Notebook: a minibinder against a bacterial addiction module antidote protein

The target was an addiction module antidote protein from Bacteria, the antitoxin half of a toxin-antitoxin pair; the sequence may be one domain of it.

Target sequence: MEKIKLTAYDAAEFLGTEKLQKGYLDYVAKEGTPEELIEAIKTVARAKGMSKTAKETGISRSGLYKALSPDGNPTIDTLIKIAKSIGYNLNISFSPIKTNC

Starting minibinder, 88 residues: SKKIESASLRPYRDSDGETVYEAYVRFEDGSERELMRIEIEYVDTPELYEELARAVREAMRESKDVDELAYRILFAAERILRKRLRAQ

This is the structural model for those sequences.
């Protein structure tokens, strides 16, 4: 039995500038699922330094990886802290659902 | 600043005979830049190659600069690869 080994990657390696990191985050926030957004945040945190993120949030490195994993369920507070540690304010807004009945 | 001529996906074999897919951009001055590399150690499939190649072409059509091209390819590749890994 064979398995595809995918080593794409470290995706953080390809996001080497703040311009790329910001563009990727904005694009995934607009076009991605919540899971994809969490993964994008993890990638940018890794690009900037997960140890630095851990210090600034007060969350352990292992806790950060767990919270930002595909099966993670981070709180909004956790996401705000992580976003701030990587240089962003997380802004949340609401738009009405179109209701044509 | 360099103008993009094209973006493509190309296969090559490493020293162990395994297939590597490289997404790259070619600039009008003939220079190239690697955007993403995927190593296929065990099994590669024509369907995976075609999905990735299509994603590169779509990103090229939608992007206005190299930065946008890079993160559009990254987003599409991540989505394709996650789907394939779950299917295994």
């Amino acid at each position: 039995m064979e398995k595809i080994k995918l080593t794409a990657y470290d995706a953080a390696e390809f996001l080497g500038t703040e311009k790329l990191q910001k563009g990727y985050l904005d694009y995934v926030a607009k076009e991605g699922t919540p899971e994809e957004l969490i993964e994008a945040i993890k990638t940018v945190a890794r690009a900037k330094g997960m140890s630095k993120t851990a210090k600034e949030t007060g969350i352990s490195r292992s806790g950060l990886y767990k919270a930002l994993s595909p099966d993670g369920n981070p709180t909004i507070d956790t996401l705000i802290k992580i976003a701030k540690s990587i240089g962003y304010n997380l802004n949340i807004s609401f738009s009405p659902i179109k209701t044509n009945c | 600043s360099k103008k993009i001529e094209s973006a493509s996906l190309r296969p090559y074999r490493d020293s162990d005979g395994e297939t590597v897919y490289e997404a790259y951009v070619r600039f009008e001055d003939g220079s190239e830049r690697e955007l993403m590399r995927i190593e296929i150690e065990y099994v590669d499939t024509p369907e995976l190659y075609e999905e990735l190649a299509r994603a590169v072409r779509e990103a090229m059509r939608e992007s206005k600069d190299v930065d946008e091209l890079a993160y559009r390819i990254l987003f599409a590749a991540e989505r394709i690869l996650r789907k394939r890994l779950r299917a295994q």

The structures here were modelled and the effects on binding, however plausible, are predictions only; nothing was measured.

The site combined the target's N-terminal stretch, M1 to Y9, with helical residues between A11 and E39. In the starting model, the binder's second helix supplied most of the contacts. Its Y71, L74 and F75 lay against a largely nonpolar and aromatic patch that included target A11, L15, Y24, Y27 and V28. Around that patch, binder D67 paired with target K19, R79 with E36, and R82 with E39. The binder's third strand and the loop after it met the target's N-terminal stretch: binder E39 hydrogen-bonded to T7, and E41 formed a salt bridge with K5. At the binder's end, the Q88 side chain hydrogen-bonded to the backbone of target I4. The starting design was the first parent sequence.

1. The swap was L35K, on the binder's third strand. L35 made only slight contact with target F14. The L35K mutant was predicted to bind the target less avidly than the parent sequence, which was kept. The model gave no reliable placement for K35, so there were no new contacts to read. A charged lysine may simply have suited the neighborhood of an aromatic side chain less well than leucine did.

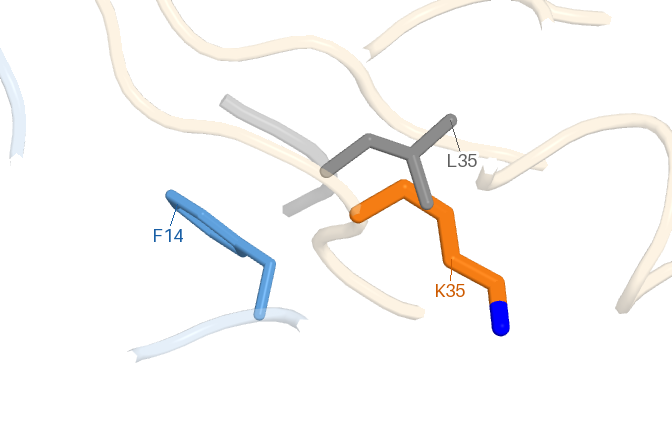
L35K, with target residue F14; the old side chain is gray, the new one orange and the target blue. Dashes in these pictures mark polar contacts in a single prediction; the text goes by what most predictions agree on, which may be fewer bonds.

2. Two swaps on helix 2 were made together, Y71F + F75L. Y71 lay against target G23, Y24 and Y27, while F75 covered Y27, V28, E31, G32 and E36. With Y71F + F75L in place, the binder was predicted to fall far short of the parent sequence, which stayed. Neither new side chain was placed reliably. The pair removed a hydroxyl and an aromatic ring, and this mutant could not say which loss mattered.

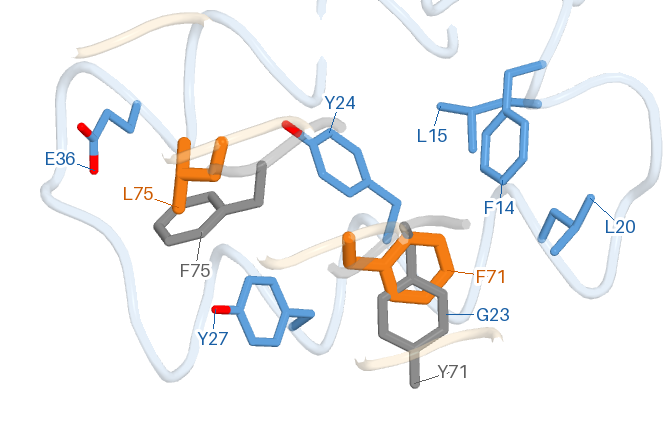
Y71F + F75L, with target residues including L20, G23, Y24, Y27 and E36.

3. The swap was L81Y, on helix 2, where L81 packed against target L6. If L81Y was made, the binder was expected to bind the target worse, so the parent sequence stood. Y81 still touched L6, and binder L74 gained contact with target Y9. These contacts do not explain the drop.

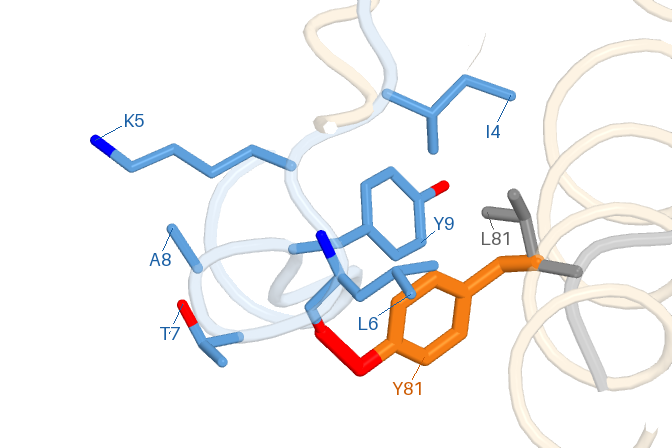
L81Y, with target residues including L6, T7 and Y9.

4. The swap was E39A, on strand 3, where the glutamate hydrogen-bonded to target T7. The E39A mutant was predicted to bind about as well as the parent sequence, which was retained. A39 rested against T7 without the hydrogen bond, the modelled pose shifted, and binder L81 lost its contact with L6. The glutamate's hydrogen bond was probably worth little overall.

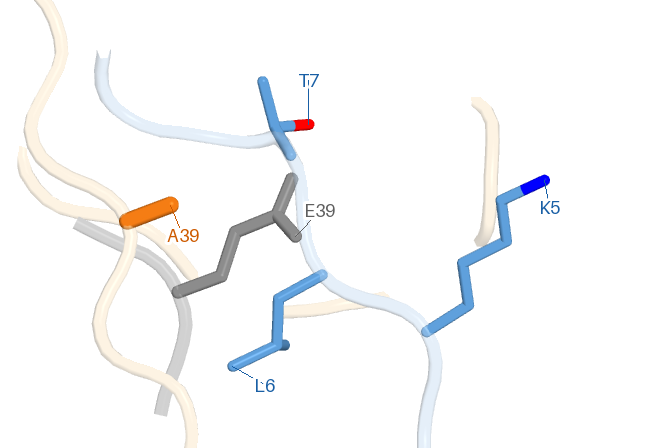
E39A, with target residues K5, L6 and T7.

5. E39A returned with a partner, as E39A + E41R. In the parent sequence, E39 hydrogen-bonded to target T7, and E41, in the following loop, formed a salt bridge with K5. With E39A + E41R in place, the binder was predicted to outperform the parent sequence, and the double mutant became the new parent. A39 now only grazed K5, while R41 lay against K5. E39A alone had been roughly neutral, so the gain seemed to need E41R, either by itself or in combination. The contacts do not show why: a favorable charge pair had been exchanged for two positive residues side by side.

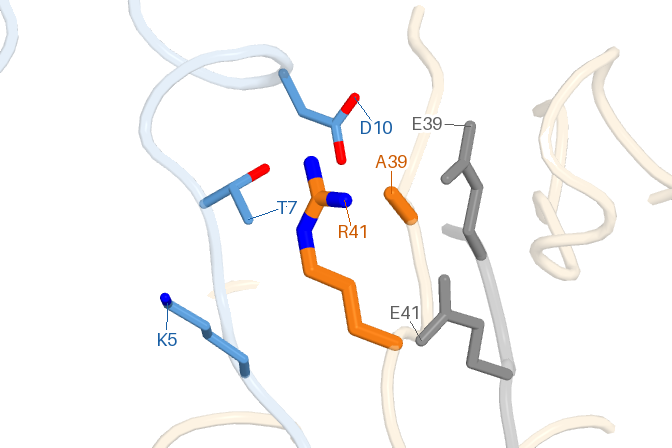
E39A + E41R, with target residues K5, T7 and D10.

6. The swap was Y71F, now tested alone. Y71 packed against target G23, Y24 and Y27. If Y71F was made, the binder was expected to bind the target worse, and the parent sequence was unchanged. F71 touched the same three residues. The swap removed only the hydroxyl, so that polar group may have helped, though no hydrogen bond from it to the target was seen.

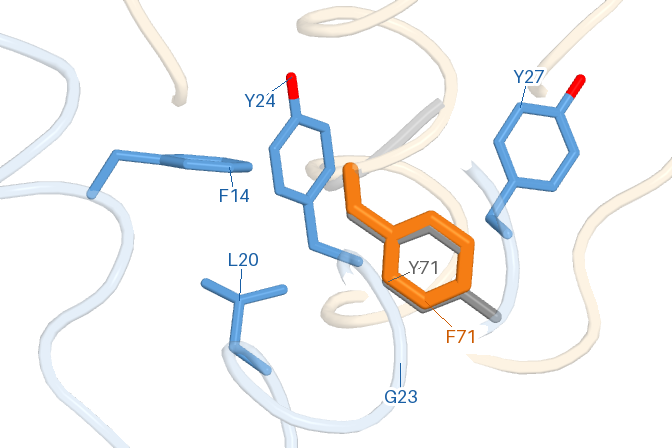
Y71F, with target residues including G23, Y24 and Y27.

7. Two helix 2 swaps were combined, R72S + E78W. R72 hydrogen-bonded to target Y27 and packed on it; E78 made only slight contact with A11 and Y24. The R72S + E78W mutant was predicted to bind the target far less avidly than the parent sequence, which was kept. S72 preserved both kinds of contact with Y27. W78 reached L6, while binder R82 lost its packing against target E39. The bulk of tryptophan may have been hard to fit, but the two swaps were not separated.

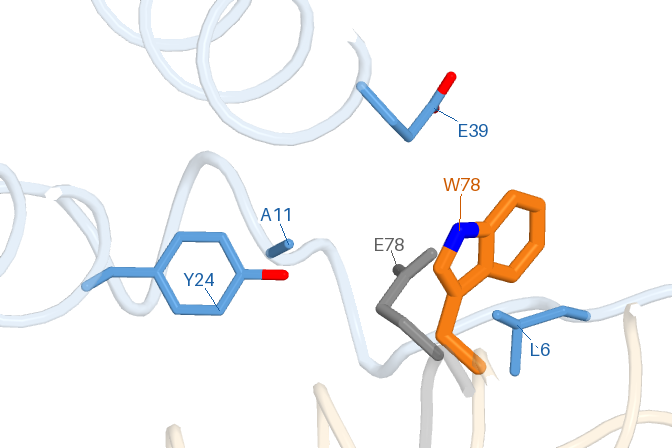
E78W from the double mutant, with target residues L6, A11, Y24 and E39.

8. The pair was Y71L + R79Y, again on helix 2. Y71 packed on target G23, Y24 and Y27, and R79 formed a salt bridge with E36. With Y71L + R79Y in place, the binder was predicted to do far worse than the parent sequence, which remained. Neither new side chain had a dependable position. Tyrosine cannot replace arginine's positive charge opposite E36, a likely cost, but the effect of Y71L could not be separated from it.

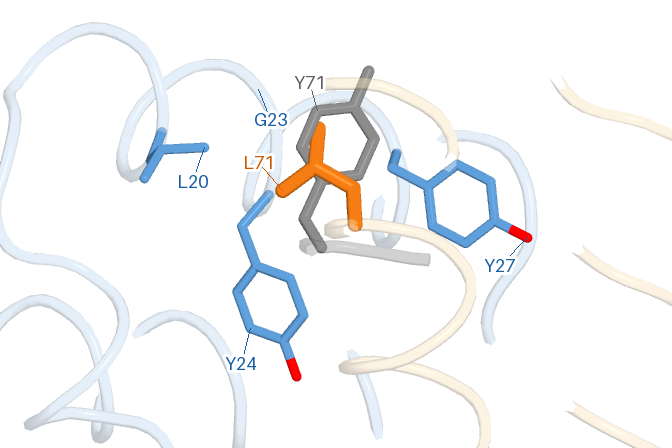
Y71L from the double mutant, with target residues L20, G23, Y24 and Y27.

9. The swap was E78D, on helix 2, where E78 made slight contact with target A11 and Y24. If E78D was made, the binder was expected to bind the target better, and this mutant became the new parent sequence. D78 hydrogen-bonded to target Y9, and elsewhere binder R37 gained a salt bridge with E13. Aspartate keeps the negative charge on a shorter side chain, which may have suited the contact with Y9.

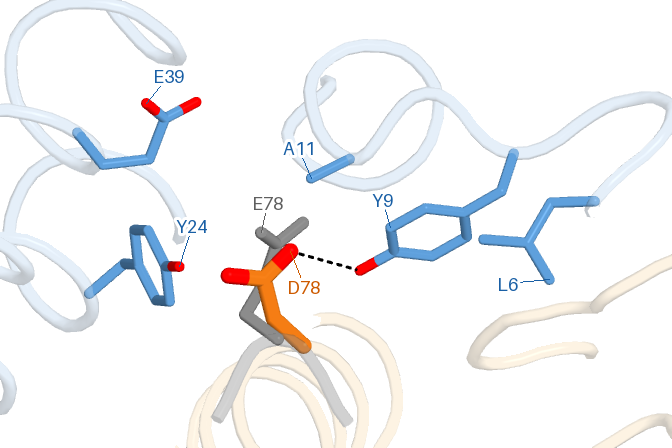
E78D, with target residues including Y9, A11 and Y24.

10. The pair was R79H + Q88V. R79 formed a salt bridge with target E36; Q88, at the binder's end, packed on K3 and I4, and its side chain hydrogen-bonded to the backbone of I4. The R79H + Q88V mutant was predicted to bind the target far less avidly than the parent sequence, which was retained. The model could not settle either new side chain. Valine's side chain cannot form the hydrogen bond that glutamine's did, and histidine is a weaker carrier of positive charge than arginine; either change could have contributed.

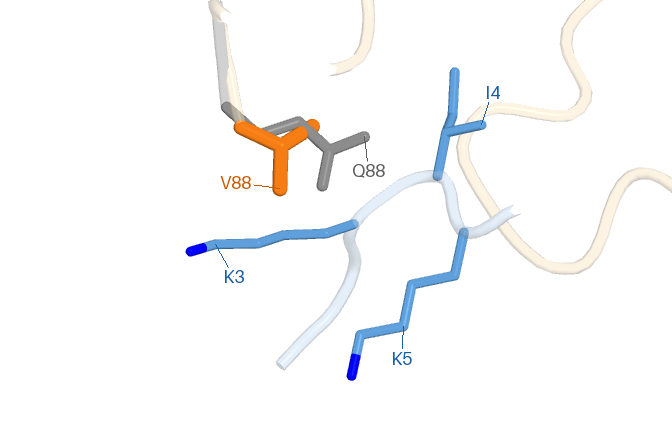
Q88V laid onto the earlier design's pose, with target residues K3, I4 and K5.

11. The swap was R79H alone, at the position of the salt bridge to target E36. With R79H in place, the binder was predicted to trail the parent sequence by a wide margin, and the parent stood. H79 still hydrogen-bonded to E36. Elsewhere, the salt bridge from binder R37 to target E13 was lost, as were the contacts of Y42 with K5 and Q88 with K3. Arginine's dependable positive charge probably suited E36 better. This swap alone was enough for a large predicted loss, leaving the effect of Q88V unknown.

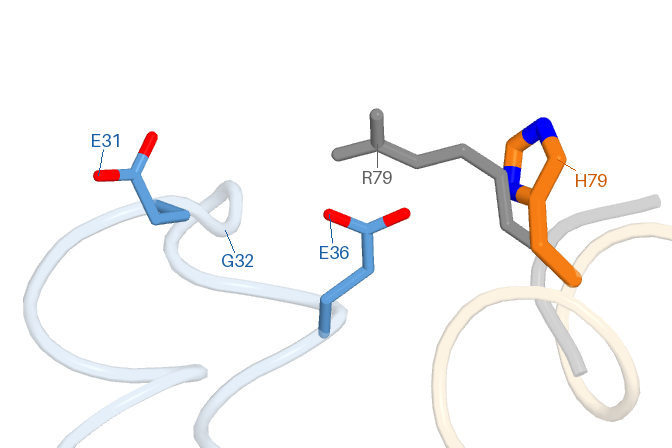
R79H, with target residues E31, G32 and E36.

12. The pair was V43E + L74Q. V43, in the loop, packed on target E2; L74, on helix 2, packed on Y9, A11, L15 and Y24. If V43E + L74Q was made, the binder was expected to bind the target worse, so the parent sequence was kept. E43 lay against I4. Q74 hydrogen-bonded to Y9 and kept A11 and Y24, but not L15. A polar glutamine probably suited this mostly nonpolar pocket less well than leucine, although V43E may have shared in the loss.

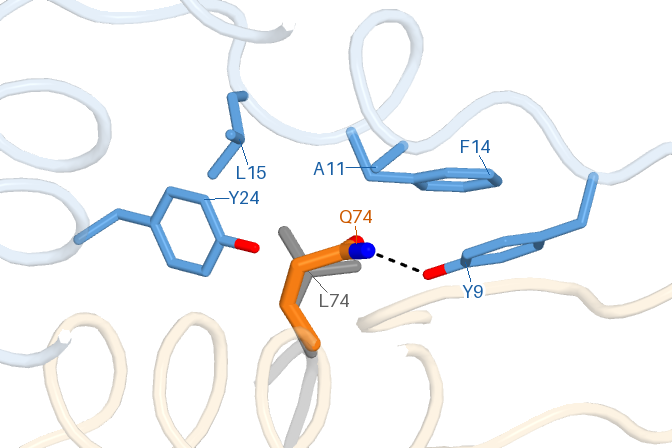
L74Q from the double mutant, with target residues including Y9, A11, L15 and Y24.

13. Y71F was tried again, this time in the newer parent sequence, where Y71 still packed on target G23, Y24 and Y27. The Y71F mutant was predicted to bind the target far less avidly than the parent sequence, which stayed in place. F71 kept all three contacts. Elsewhere, binder R37 lost both its salt bridge with E13 and its packing on F14, and Y42 lost K5. The missing hydroxyl was again the only direct chemical change.

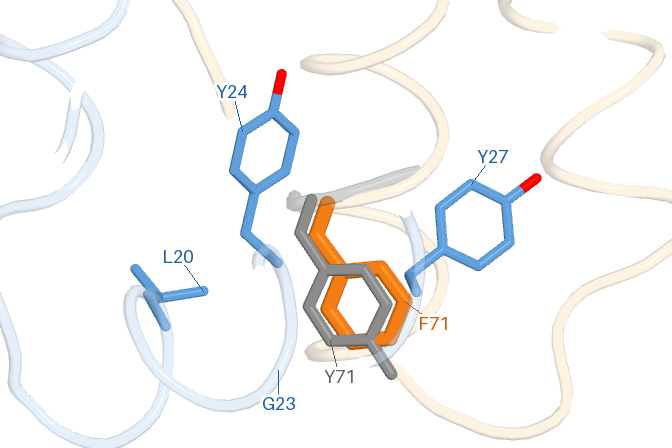
Y71F in the newer parent sequence, with target residues L20, G23, Y24 and Y27.

14. The swap was A39Q, on strand 3, where A39 made slight contact with target L6, T7 and A8. With A39Q in place, the binder was predicted to match the parent sequence, which was not replaced. Q39 packed on A8 and shared a backbone-to-backbone hydrogen bond with it. Binder L74 gained F14 and lost A11. The longer polar side chain seemed to be tolerated here without adding anything.

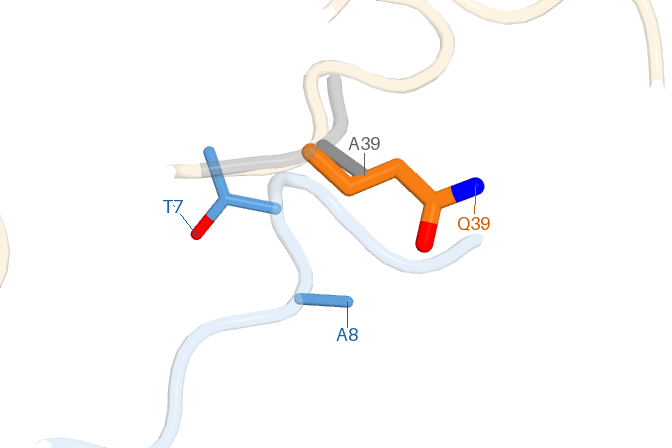
A39Q, with target residues T7 and A8.

15. The pair was Y71I + L81K, both on helix 2. Y71 packed on target G23, Y24 and Y27, and L81 on L6 and Y9. If Y71I + L81K was made, the binder was expected to bind the target equally well, and the parent sequence was carried on. I71 kept its three contacts and added L20; K81 kept Y9 but lost L6. Binder E34 and L74 gained F14, while R72 lost its hydrogen bond to Y27, Y42 lost K5 and R82 lost its packing on E39. These mixed changes do not explain the even result, and one swap may have masked the other.

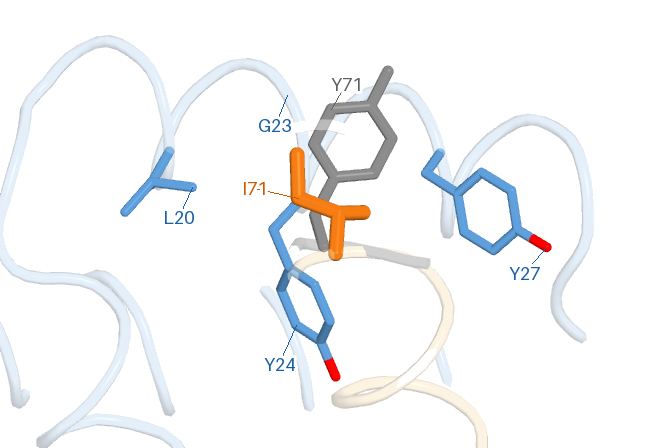
Y71I from the double mutant, with target residues L20, G23, Y24 and Y27.

16. The swap was I38V, on strand 3, where I38 packed on target Y9. The I38V mutant was predicted to bind the target far more avidly than the parent sequence, and it became the new parent. V38 touched both L6 and Y9. Binder A39 gained A8 and Y42 gained I4, although binder E34 now sat near the like-charged E13. Valine is slightly smaller than isoleucine and just as nonpolar, which may have allowed a better fit.

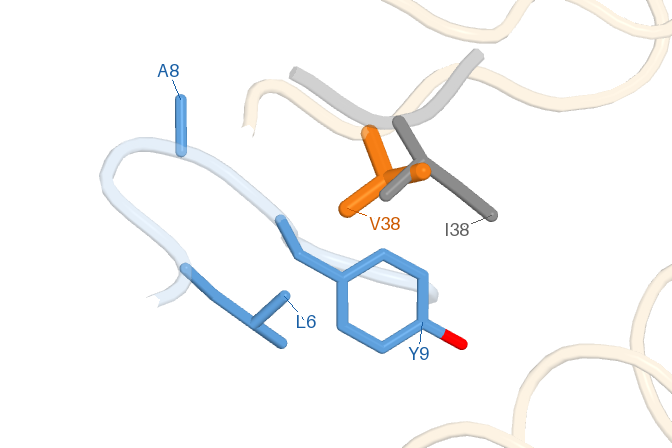
I38V, with target residues L6, A8 and Y9.

The best design overall carried I38V + E39A + E41R + E78D and was predicted to bind far better than the starting design.

Final sequence: SKKIESASLRPYRDSDGETVYEAYVRFEDGSERELMRVAIRYVDTPELYEELARAVREAMRESKDVDELAYRILFAADRILRKRLRAQ

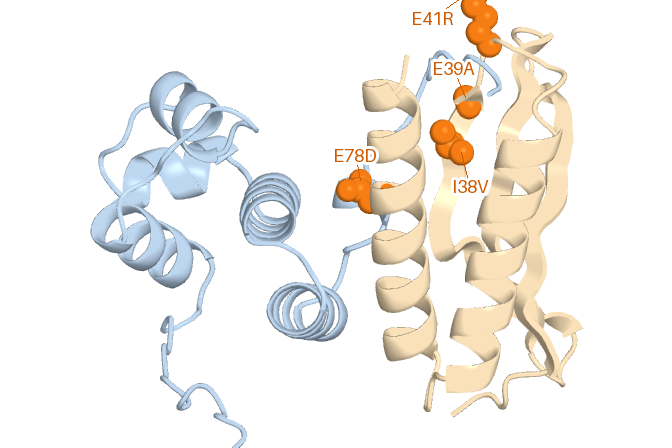
The whole final complex, with the target pale blue, the binder pale orange and the side chains that differ from the start shown as orange spheres.

What this target wants from a binder, as far as the predictions go, is a helix with a nonpolar face and well-placed charges, beside a strand that fits the N-terminal stretch. On the helix, binder L74 and F75 cover the patch from target A11 to E36. Nonpolar side chains are favored there, though L74Q and F75L were tested only in company. At position 71, tyrosine was favored over phenylalanine in two parent sequences, yet isoleucine paired with L81K held level, so an aromatic ring is not a proven need. Leucine at 81 was favored over tyrosine, while lysine there remains unresolved.

Charge matters most clearly at position 79, where arginine faces target E36 and even histidine was costly. Binder D67 opposite K19 and R82 opposite E39 look like sensible pairings, but were never tested. Aspartate at 78 was favored over glutamate and hydrogen-bonds to target Y9; tryptophan there did badly, though only alongside R72S.

On the strand, a small nonpolar valine at 38 was strongly favored against target L6 and Y9. Position 39 was tolerant: its backbone hydrogen-bonds to T7 and A8, and changing the side chain alone made little difference. Arginine at 41 was favored together with alanine at 39, for reasons the contacts leave open. The predictions advise against lysine at 35, against giving up the positive charge at 79, and against removing the hydroxyl of Y71 by a change to phenylalanine.